Q: The target is a DUF6876 family protein from Burkholderiaceae: MQDKDTILRDLPNFTGTTHWYRIYPKVLLTDGTKYLADAADAYWLMDAVASHIMGREKVDSFAVVKLDVVGSAAVLTLDDGNGNVFASQDIPFTTFPLDEILVYCEWDGQRWTILLPSEH

The starting nanobody, numbered sequentially along its chain, is: QVQLQESGGGLVQAGGSLRLSCAASGRTSIIQYMGWFRQAPGKEREFVATIKWSRGSTYYTDSVKGRFTISRDNAKNTVYLQMNSLKPDDTAVYYCAASDDFFGVLTDASKVHYWGQGTQVTVSS

Backbone model:
């Protein structure tokens, strides 16, 4: 796991993606979210997002994912981009190194991609 | 995407108070910062105050510290600027501003992603 300052320095550099990394048959990461998963030891976060987003393509093609960390606990929420939360998960313990993170999910007609806002 | 609507500008005497409001609509859940910039005639748009939407941390330019207070109402997707002890030098068009950039405190006009139309504040001596 990289420290908080290293991750915060590196994340803004991801302004687009050249590779897509499959974590499930219909769920991909970008260069930026692959970096986040590796650097923050956060494949569990990508798994949690994937579990909430699979099937959602029948309703919407976009989601905003927020992780809010207070002490060693966190709350994960997914909303449709308009403030309508459709999934929420309490995380009683995490070592996630940042106080918060926001990622997007986008459906392209075949797969969901989990991406940083800076890559959008 | 995100639309911003200001209200509350006007004419006020020096030493007076004014409260600006800015309501966000559209894809409001992508907003990371909201705040205020201002532009006096012949000058560039300058930072006044901003608030981190998720945590409520506030940031002010030096010339307004102690006089201006930024606050938010999450339920209404609205930010407020309470302006007290107004001076003629505060005369400007005030612009609501928003950023969807997670990583940077919004203190630079070049990093603003969404602008309001502006509201005139005139402080007479």
């Amino acid at each position: 796991m990289q420290d908080k300052d290293t991750i915060l320095r590196d994340l803004p550099n991801f302004t687009g993606t050249t590779h897509w990394y499959r974590i499930y048959p219909k769920v991909l990461l970008t260069d930026g979210t692959k970096y986040l998963a590796d650097a923050a030891d956060a494949y569990w976060l990508m798994d949690a997002v994937a579990s909430h987003i699979m099937g959602r393509e029948k309703v919407d093609s976009f989601a905003v994912v927020k992780l809010d960390v207070v002490g060693s606990a966190a709350v994960l929420t997914l909303d449709d981009g308009n403030g309508n939360v459709f999934a929420s998960q309490d995380i009683p313990f995490t070592t996630f190194p940042l106080d918060e993170i926001l990622v997007y999910c986008e459906w392209d007609g075949q797969r969901w991609t989990i991406l940083l806002p800076s890559e959008h | 995407q995100v639309q911003l609507q200001e209200s509350g500008g006007g004419l006020v005497q020096a030493g007076g108070s004014l409260r600006l409001s800015c309501a966000a609509s559209g894809r409001t859940s992508i907003i990371q910062y909201m705040g205020w910039f201002r532009q006096a005639p012949g000058k560039e748009r300058e930072f006044v105050a901003t608030i981190k939407w998720s945590r409520g941390s506030t940031y002010y330019t030096d010339s307004v510290k102690g006089r201006f207070t930024i606050s938010r109402d999450n339920a209404k997707n609205t930010v407020y600027l309470q302006m007290n002890s107004l001076k003629p030098d505060d005369t400007a068009v005030y612009y609501c501003a928003a950023s969807d950039d997670f990583f940077g405190v919004l203190t630079d006009a070049s990093k603003v992603h969404y602008w309001g139309q502006g509201t005139q504040v005139t402080v007479s001596s």

How does it sit?

A: In CDR1, R27 lies against target F62 and G81, S29 hydrogen-bonds to target D79 and G81, and I30 rests on target F62 and Y104. In CDR2, S54 hydrogen-bonds to target E100, while R55 forms salt bridges with target D68 and E100. In CDR3, F102 covers target E100, I101 and L102, and F103 meets the target's helical L8, L11 and P12. All structures and outcomes here come from computation, not experiment.

Q: Is F103→W predicted to be good or bad for binding, compared with the parent sequence, the best so far?

A: Bad. Binder F103 sits on a hydrophobic target patch, L8, L11 and P12, and with tryptophan the model cannot place the nanobody reliably. The contacts don't explain why.

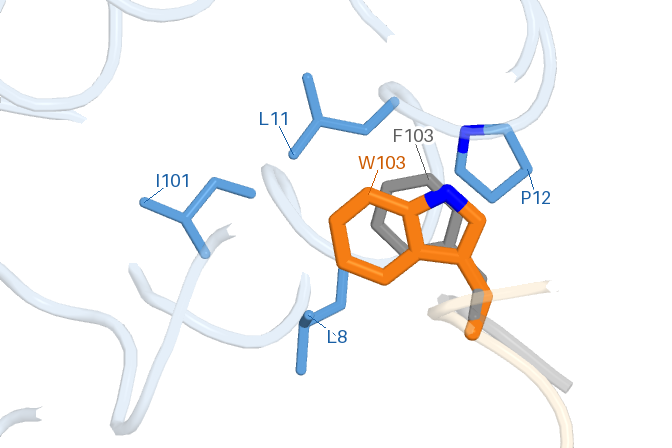
F103→W beside target L8, L11, P12 and I101, with the old side chain gray, the new orange and target residues blue. These views use one predicted model apiece and draw its polar contacts as dashes; the text goes by what most predictions agree on, which may be fewer bonds.

Q: Would T28→I/K52→R be worth keeping?

A: Yes, predicted binding improves, and this becomes the parent sequence. Binder T28 only grazes target G81, whereas I28 makes a backbone hydrogen bond with it and leans on target N82. Binder R52 forms a salt bridge with target E100, which K52 hardly reaches, while binder R55 loses its own. Either edit could supply the gain.

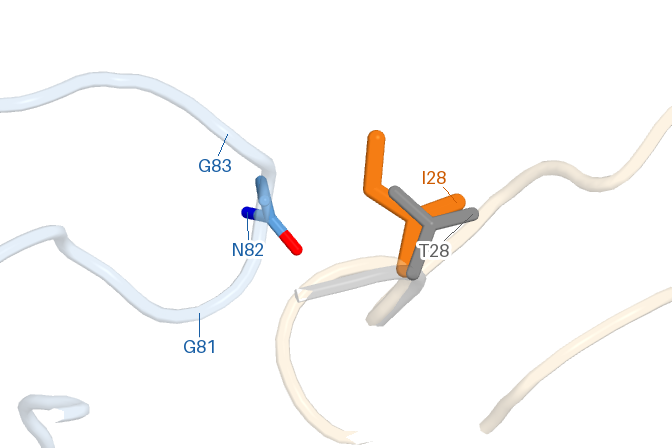
T28→I with target G81, N82 and G83.

Q: Should S29→R/I30→Y/Q32→R/F103→H bind more tightly or more loosely?

A: Much more loosely, the model predicts, with no dependable pose. Little S29 nestles against the target's D79 and G81 loop, where arginine may not fit, and histidine brings polarity to the target's L11 patch. No single edit can be blamed.

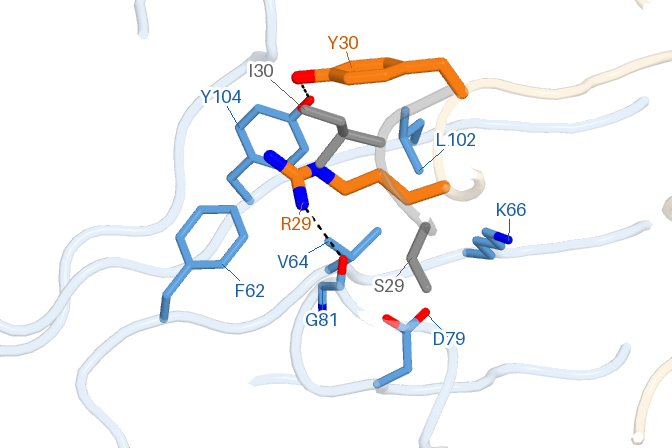
S29→R and I30→Y near target F62, D79, G81 and Y104.

Q: Does R27→E/I28→P/S29→I/F103→N reduce binding?

A: Yes, sharply in the prediction, and the pose becomes uncertain. Proline lacks a backbone NH, isoleucine lacks serine's hydroxyl for target D79, glutamate adds negative charge near an acidic surface, and asparagine is a poor partner for leucines. Any could contribute.

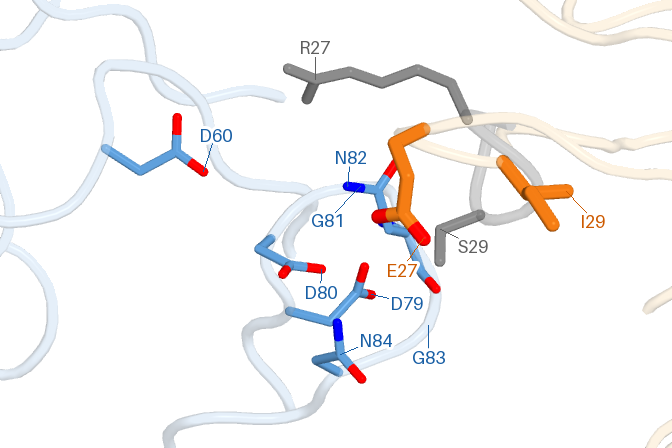
S29→I and R27→E, overlaid on the parent's pose, near target D79 and G81.

Q: How does W53→L look for binding?

A: Promising: predicted binding improves, and the edit joins the parent sequence. Neither side chain at this CDR2 position keeps a steady hold on the target. However, binder R55 regains its salt bridge with target E100, and binder F103 again touches target L8. The effect seems indirect, perhaps through how the loops settle.

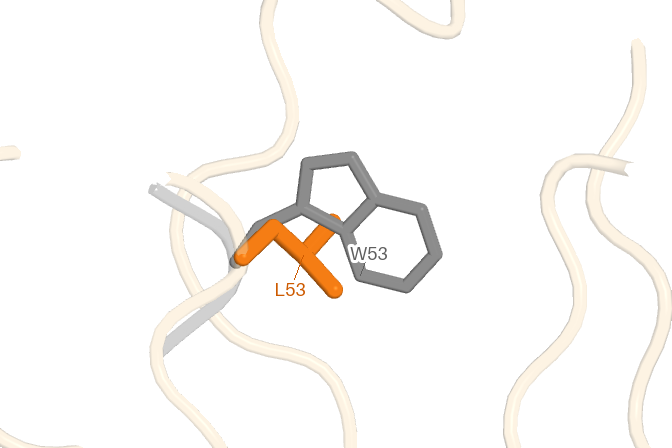
W53→L, with no target residue near enough to draw.

Q: Would R52→Y tighten or loosen the grip?

A: Loosen it greatly, by prediction. Tyrosine lies against target E100 and hydrogen-bonds to it, but the salt bridge is gone. Binder I28 also loses touch with target G83, and binder R55 with target V69. A neutral hydrogen bond appears to be a poor substitute for charge pairing here.

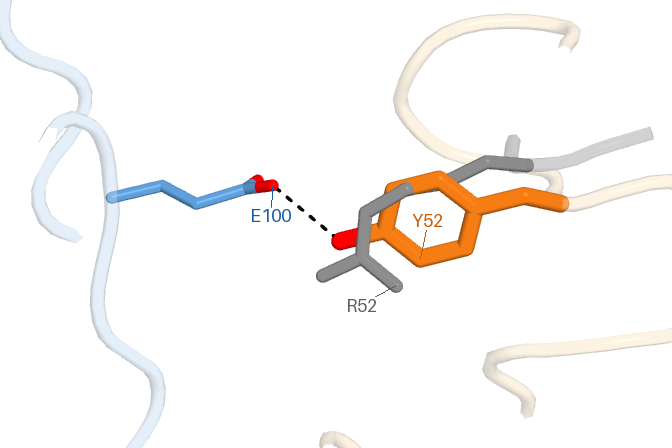
R52→Y beside target E100.

Q: Good or bad for binding: F103→A?

A: Very bad, as modelled, with no trustworthy pose. Alanine's methyl group is probably too small to cover target L8, L11 and P12 as the phenyl ring does.

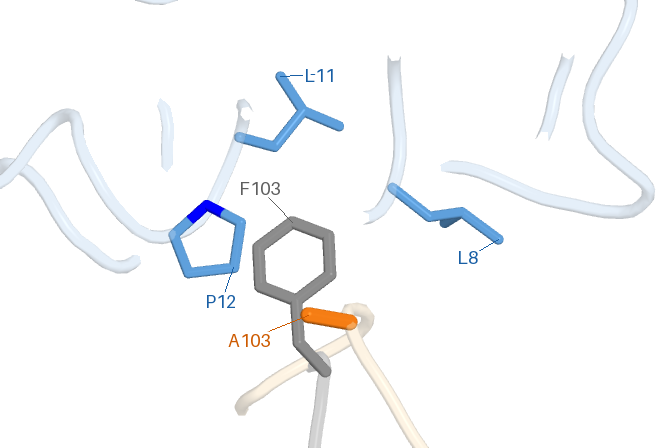
F103→A facing target L8, L11 and P12.

Q: Is I30→T/Q32→V/D100→L/F103→W worth adopting?

A: Yes, binding is predicted to improve, making this the parent sequence. Binder W103 covers the same helical patch and adds target I101. Binder T30 keeps target F62 and Y104, while V32 and L100 only skim the surface. Binder S29 gains a backbone hydrogen bond to target K66, and R55 loses its salt bridge to target E100.

Tryptophan alone fared worse earlier, so its effect seems to depend on the surrounding sequence. Removing binder D100's charge might suit this acidic target, but no edit is isolated.

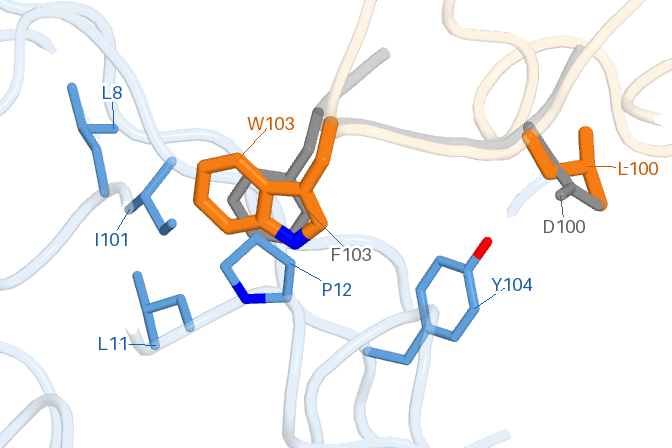
F103→W and D100→L with target L8, L11, P12, I101 and Y104.

Q: Would the R55→H mutant bind more tightly or more loosely?

A: More loosely, in the model. Arginine pairs with target D68 and hydrogen-bonds to the target backbone at V69 and D99. Histidine, shorter and mostly neutral, merely brushes target E100, suggesting that reach and charge matter here.

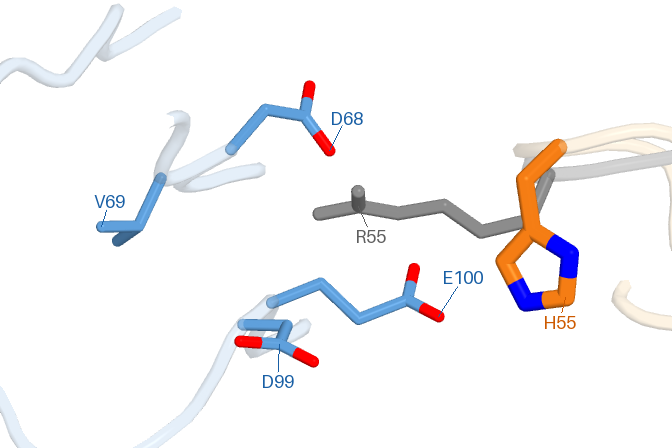
R55→H near target D68, V69, D99 and E100.

Q: Does G26→A/T30→W/F102→Y/W103→F reduce binding?

A: Yes, predicted binding falls steeply, and no clear pose emerges. Phenylalanine has already served at binder position 103. Tryptophan replacing T30 might crowd target F62 and Y104, though the other edits cannot be cleared.

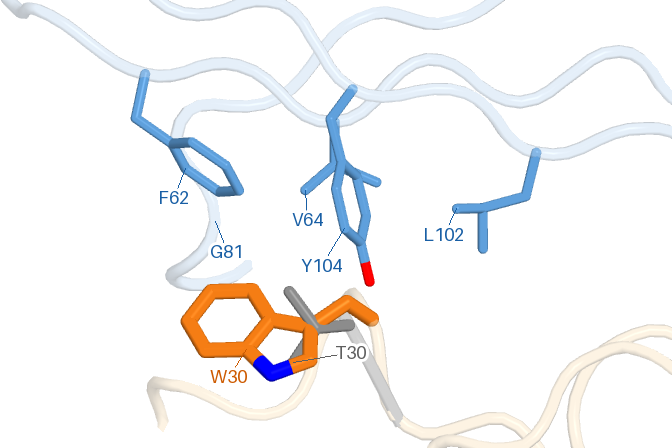
T30→W among target F62, V64, G81, L102 and Y104.

Q: How does R52→V/S54→D look?

A: Very poor: predicted binding deteriorates and the placement is unreliable. Both original residues engage target E100. Valine removes the salt bridge, and aspartate swaps a hydrogen-bond donor for a negative charge that probably repels the glutamate.

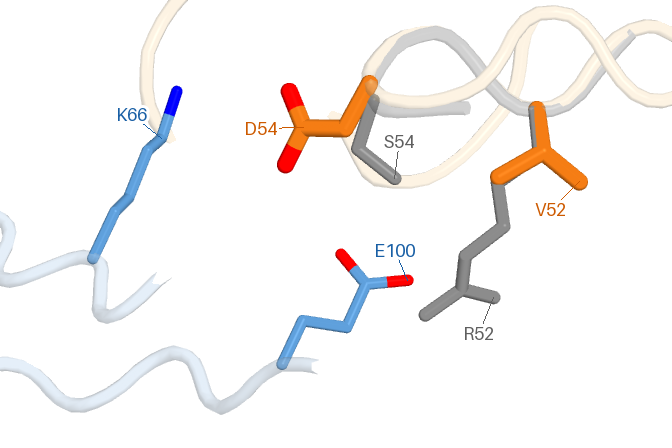
S54→D and R52→V, overlaid on the parent's pose, near target K66 and E100.

Q: Would S29→Y/R55→L/F102→L/W103→I tighten or loosen the grip?

A: Loosen it drastically, the model suggests, leaving no convincing pose. Tyrosine may be too bulky for serine's niche by target K66, D79 and G81, and L55 cannot pair with target D68. Both CDR3 aromatics go too, so the cause is unresolved.

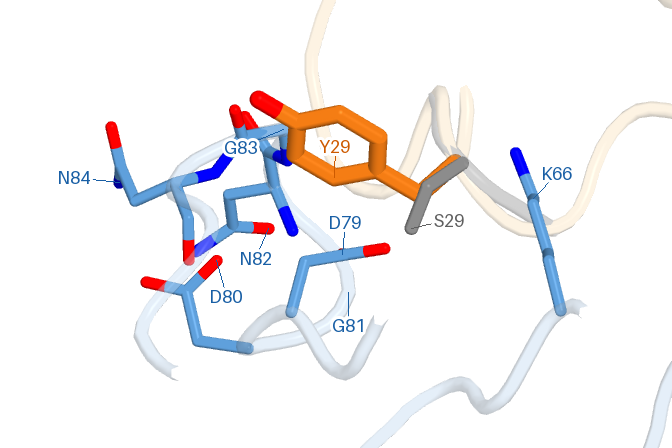
S29→Y, overlaid on the parent's pose, near target K66, D79 and G81.

Q: Good or bad for binding: W103→I alone?

A: Neither; predicted binding is about the same, and the parent sequence keeps tryptophan. Isoleucine loses target I101 but still covers L8, L11 and P12. The patch apparently accepts a sizeable hydrophobic group without a ring, which points to the previous mutant's other edits for its decline.

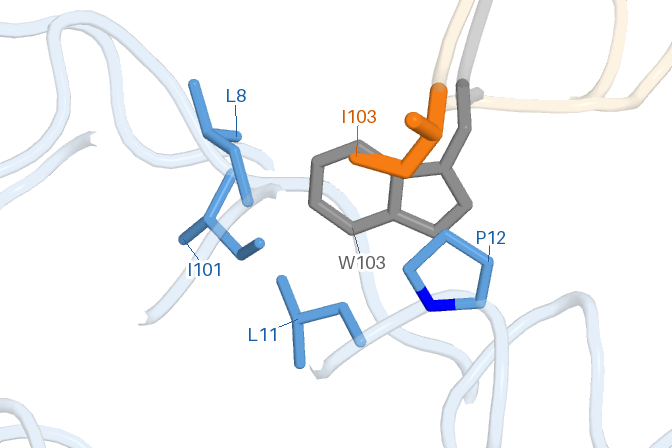
W103→I with target L8, L11, P12 and I101.

Q: Would S29→N/R52→Y/L100→V/W103→G be worth keeping?

A: No, predicted binding drops heavily, with no settled pose. R52→Y is already costly alone, and glycine leaves nothing to cover the target's leucines. The effects of binder N29 and V100 cannot be separated out.

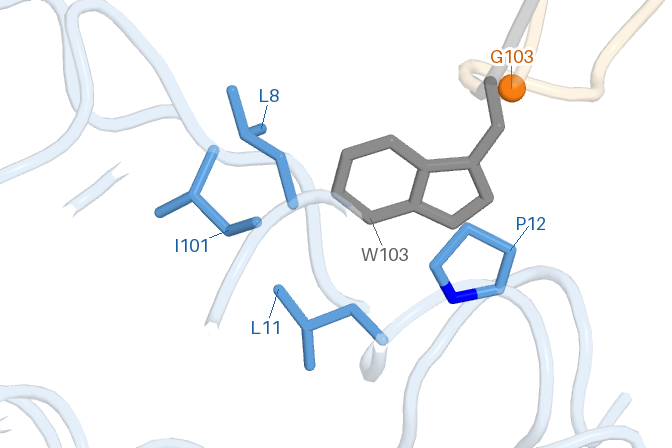
W103→G, overlaid on the parent's pose, facing target L8, L11, P12 and I101.

Q: Should R55→G/F102→Y bind more tightly or more loosely?

A: Far more loosely, by prediction. Binder Y102 keeps phenylalanine's contacts and adds hydrogen bonds to the target backbone at E100 and I101. But G55 gives up target D68, V69 and D99, and binder S29 loses target K66. Given the histidine result, losing arginine is the likelier cause.

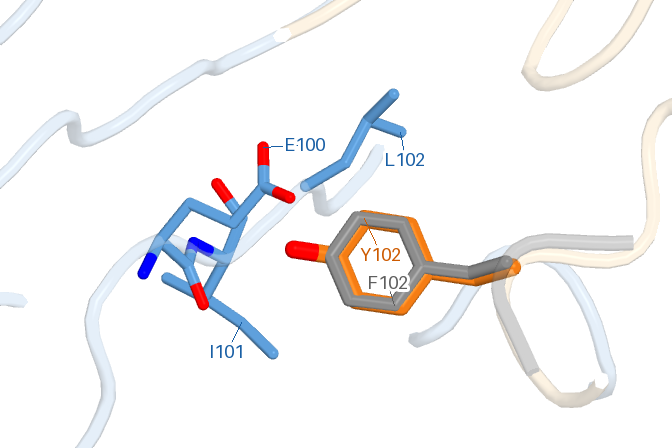
F102→Y against target E100, I101 and L102.

Q: Which design comes out best?

A: The one carrying T28→I/I30→T/Q32→V/K52→R/W53→L/D100→L/F103→W, predicted to bind far better than the start, with a confidently modelled interface: QVQLQESGGGLVQAGGSLRLSCAASGRISTIVYMGWFRQAPGKEREFVATIRLSRGSTYYTDSVKGRFTISRDNAKNTVYLQMNSLKPDDTAVYYCAASLDFWGVLTDASKVHYWGQGTQVTVSS

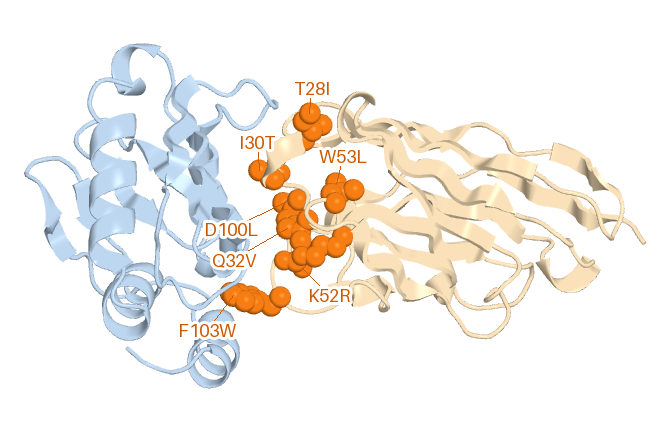
The final complex, target pale blue and binder pale orange, with changed side chains as orange spheres.

Q: What does this target want from a binder?

A: The predictions favor arginine at binder positions 52 and 55, facing target E100 and D68, with serine at 54 hydrogen-bonding to E100. They favor a substantial hydrophobic side chain at 103 over target L8, L11 and P12, where tryptophan and isoleucine do about equally well in the final sequence. Phenylalanine stays at 102, though it is never varied alone.

In CDR1, the favored design has I28 and a small S29 bonded to the target's G81 loop, and a modest side chain at 30 against target F62 and Y104. Leucine is preferred to tryptophan at 53, despite lacking steady contact.

The predictions argue against removing either CDR2 arginine or making 103 tiny. Less certainly, since these edits come only in combinations, they disfavor bulk at 29 or 30, proline at 28, an acid at 54 and polar residues at 103.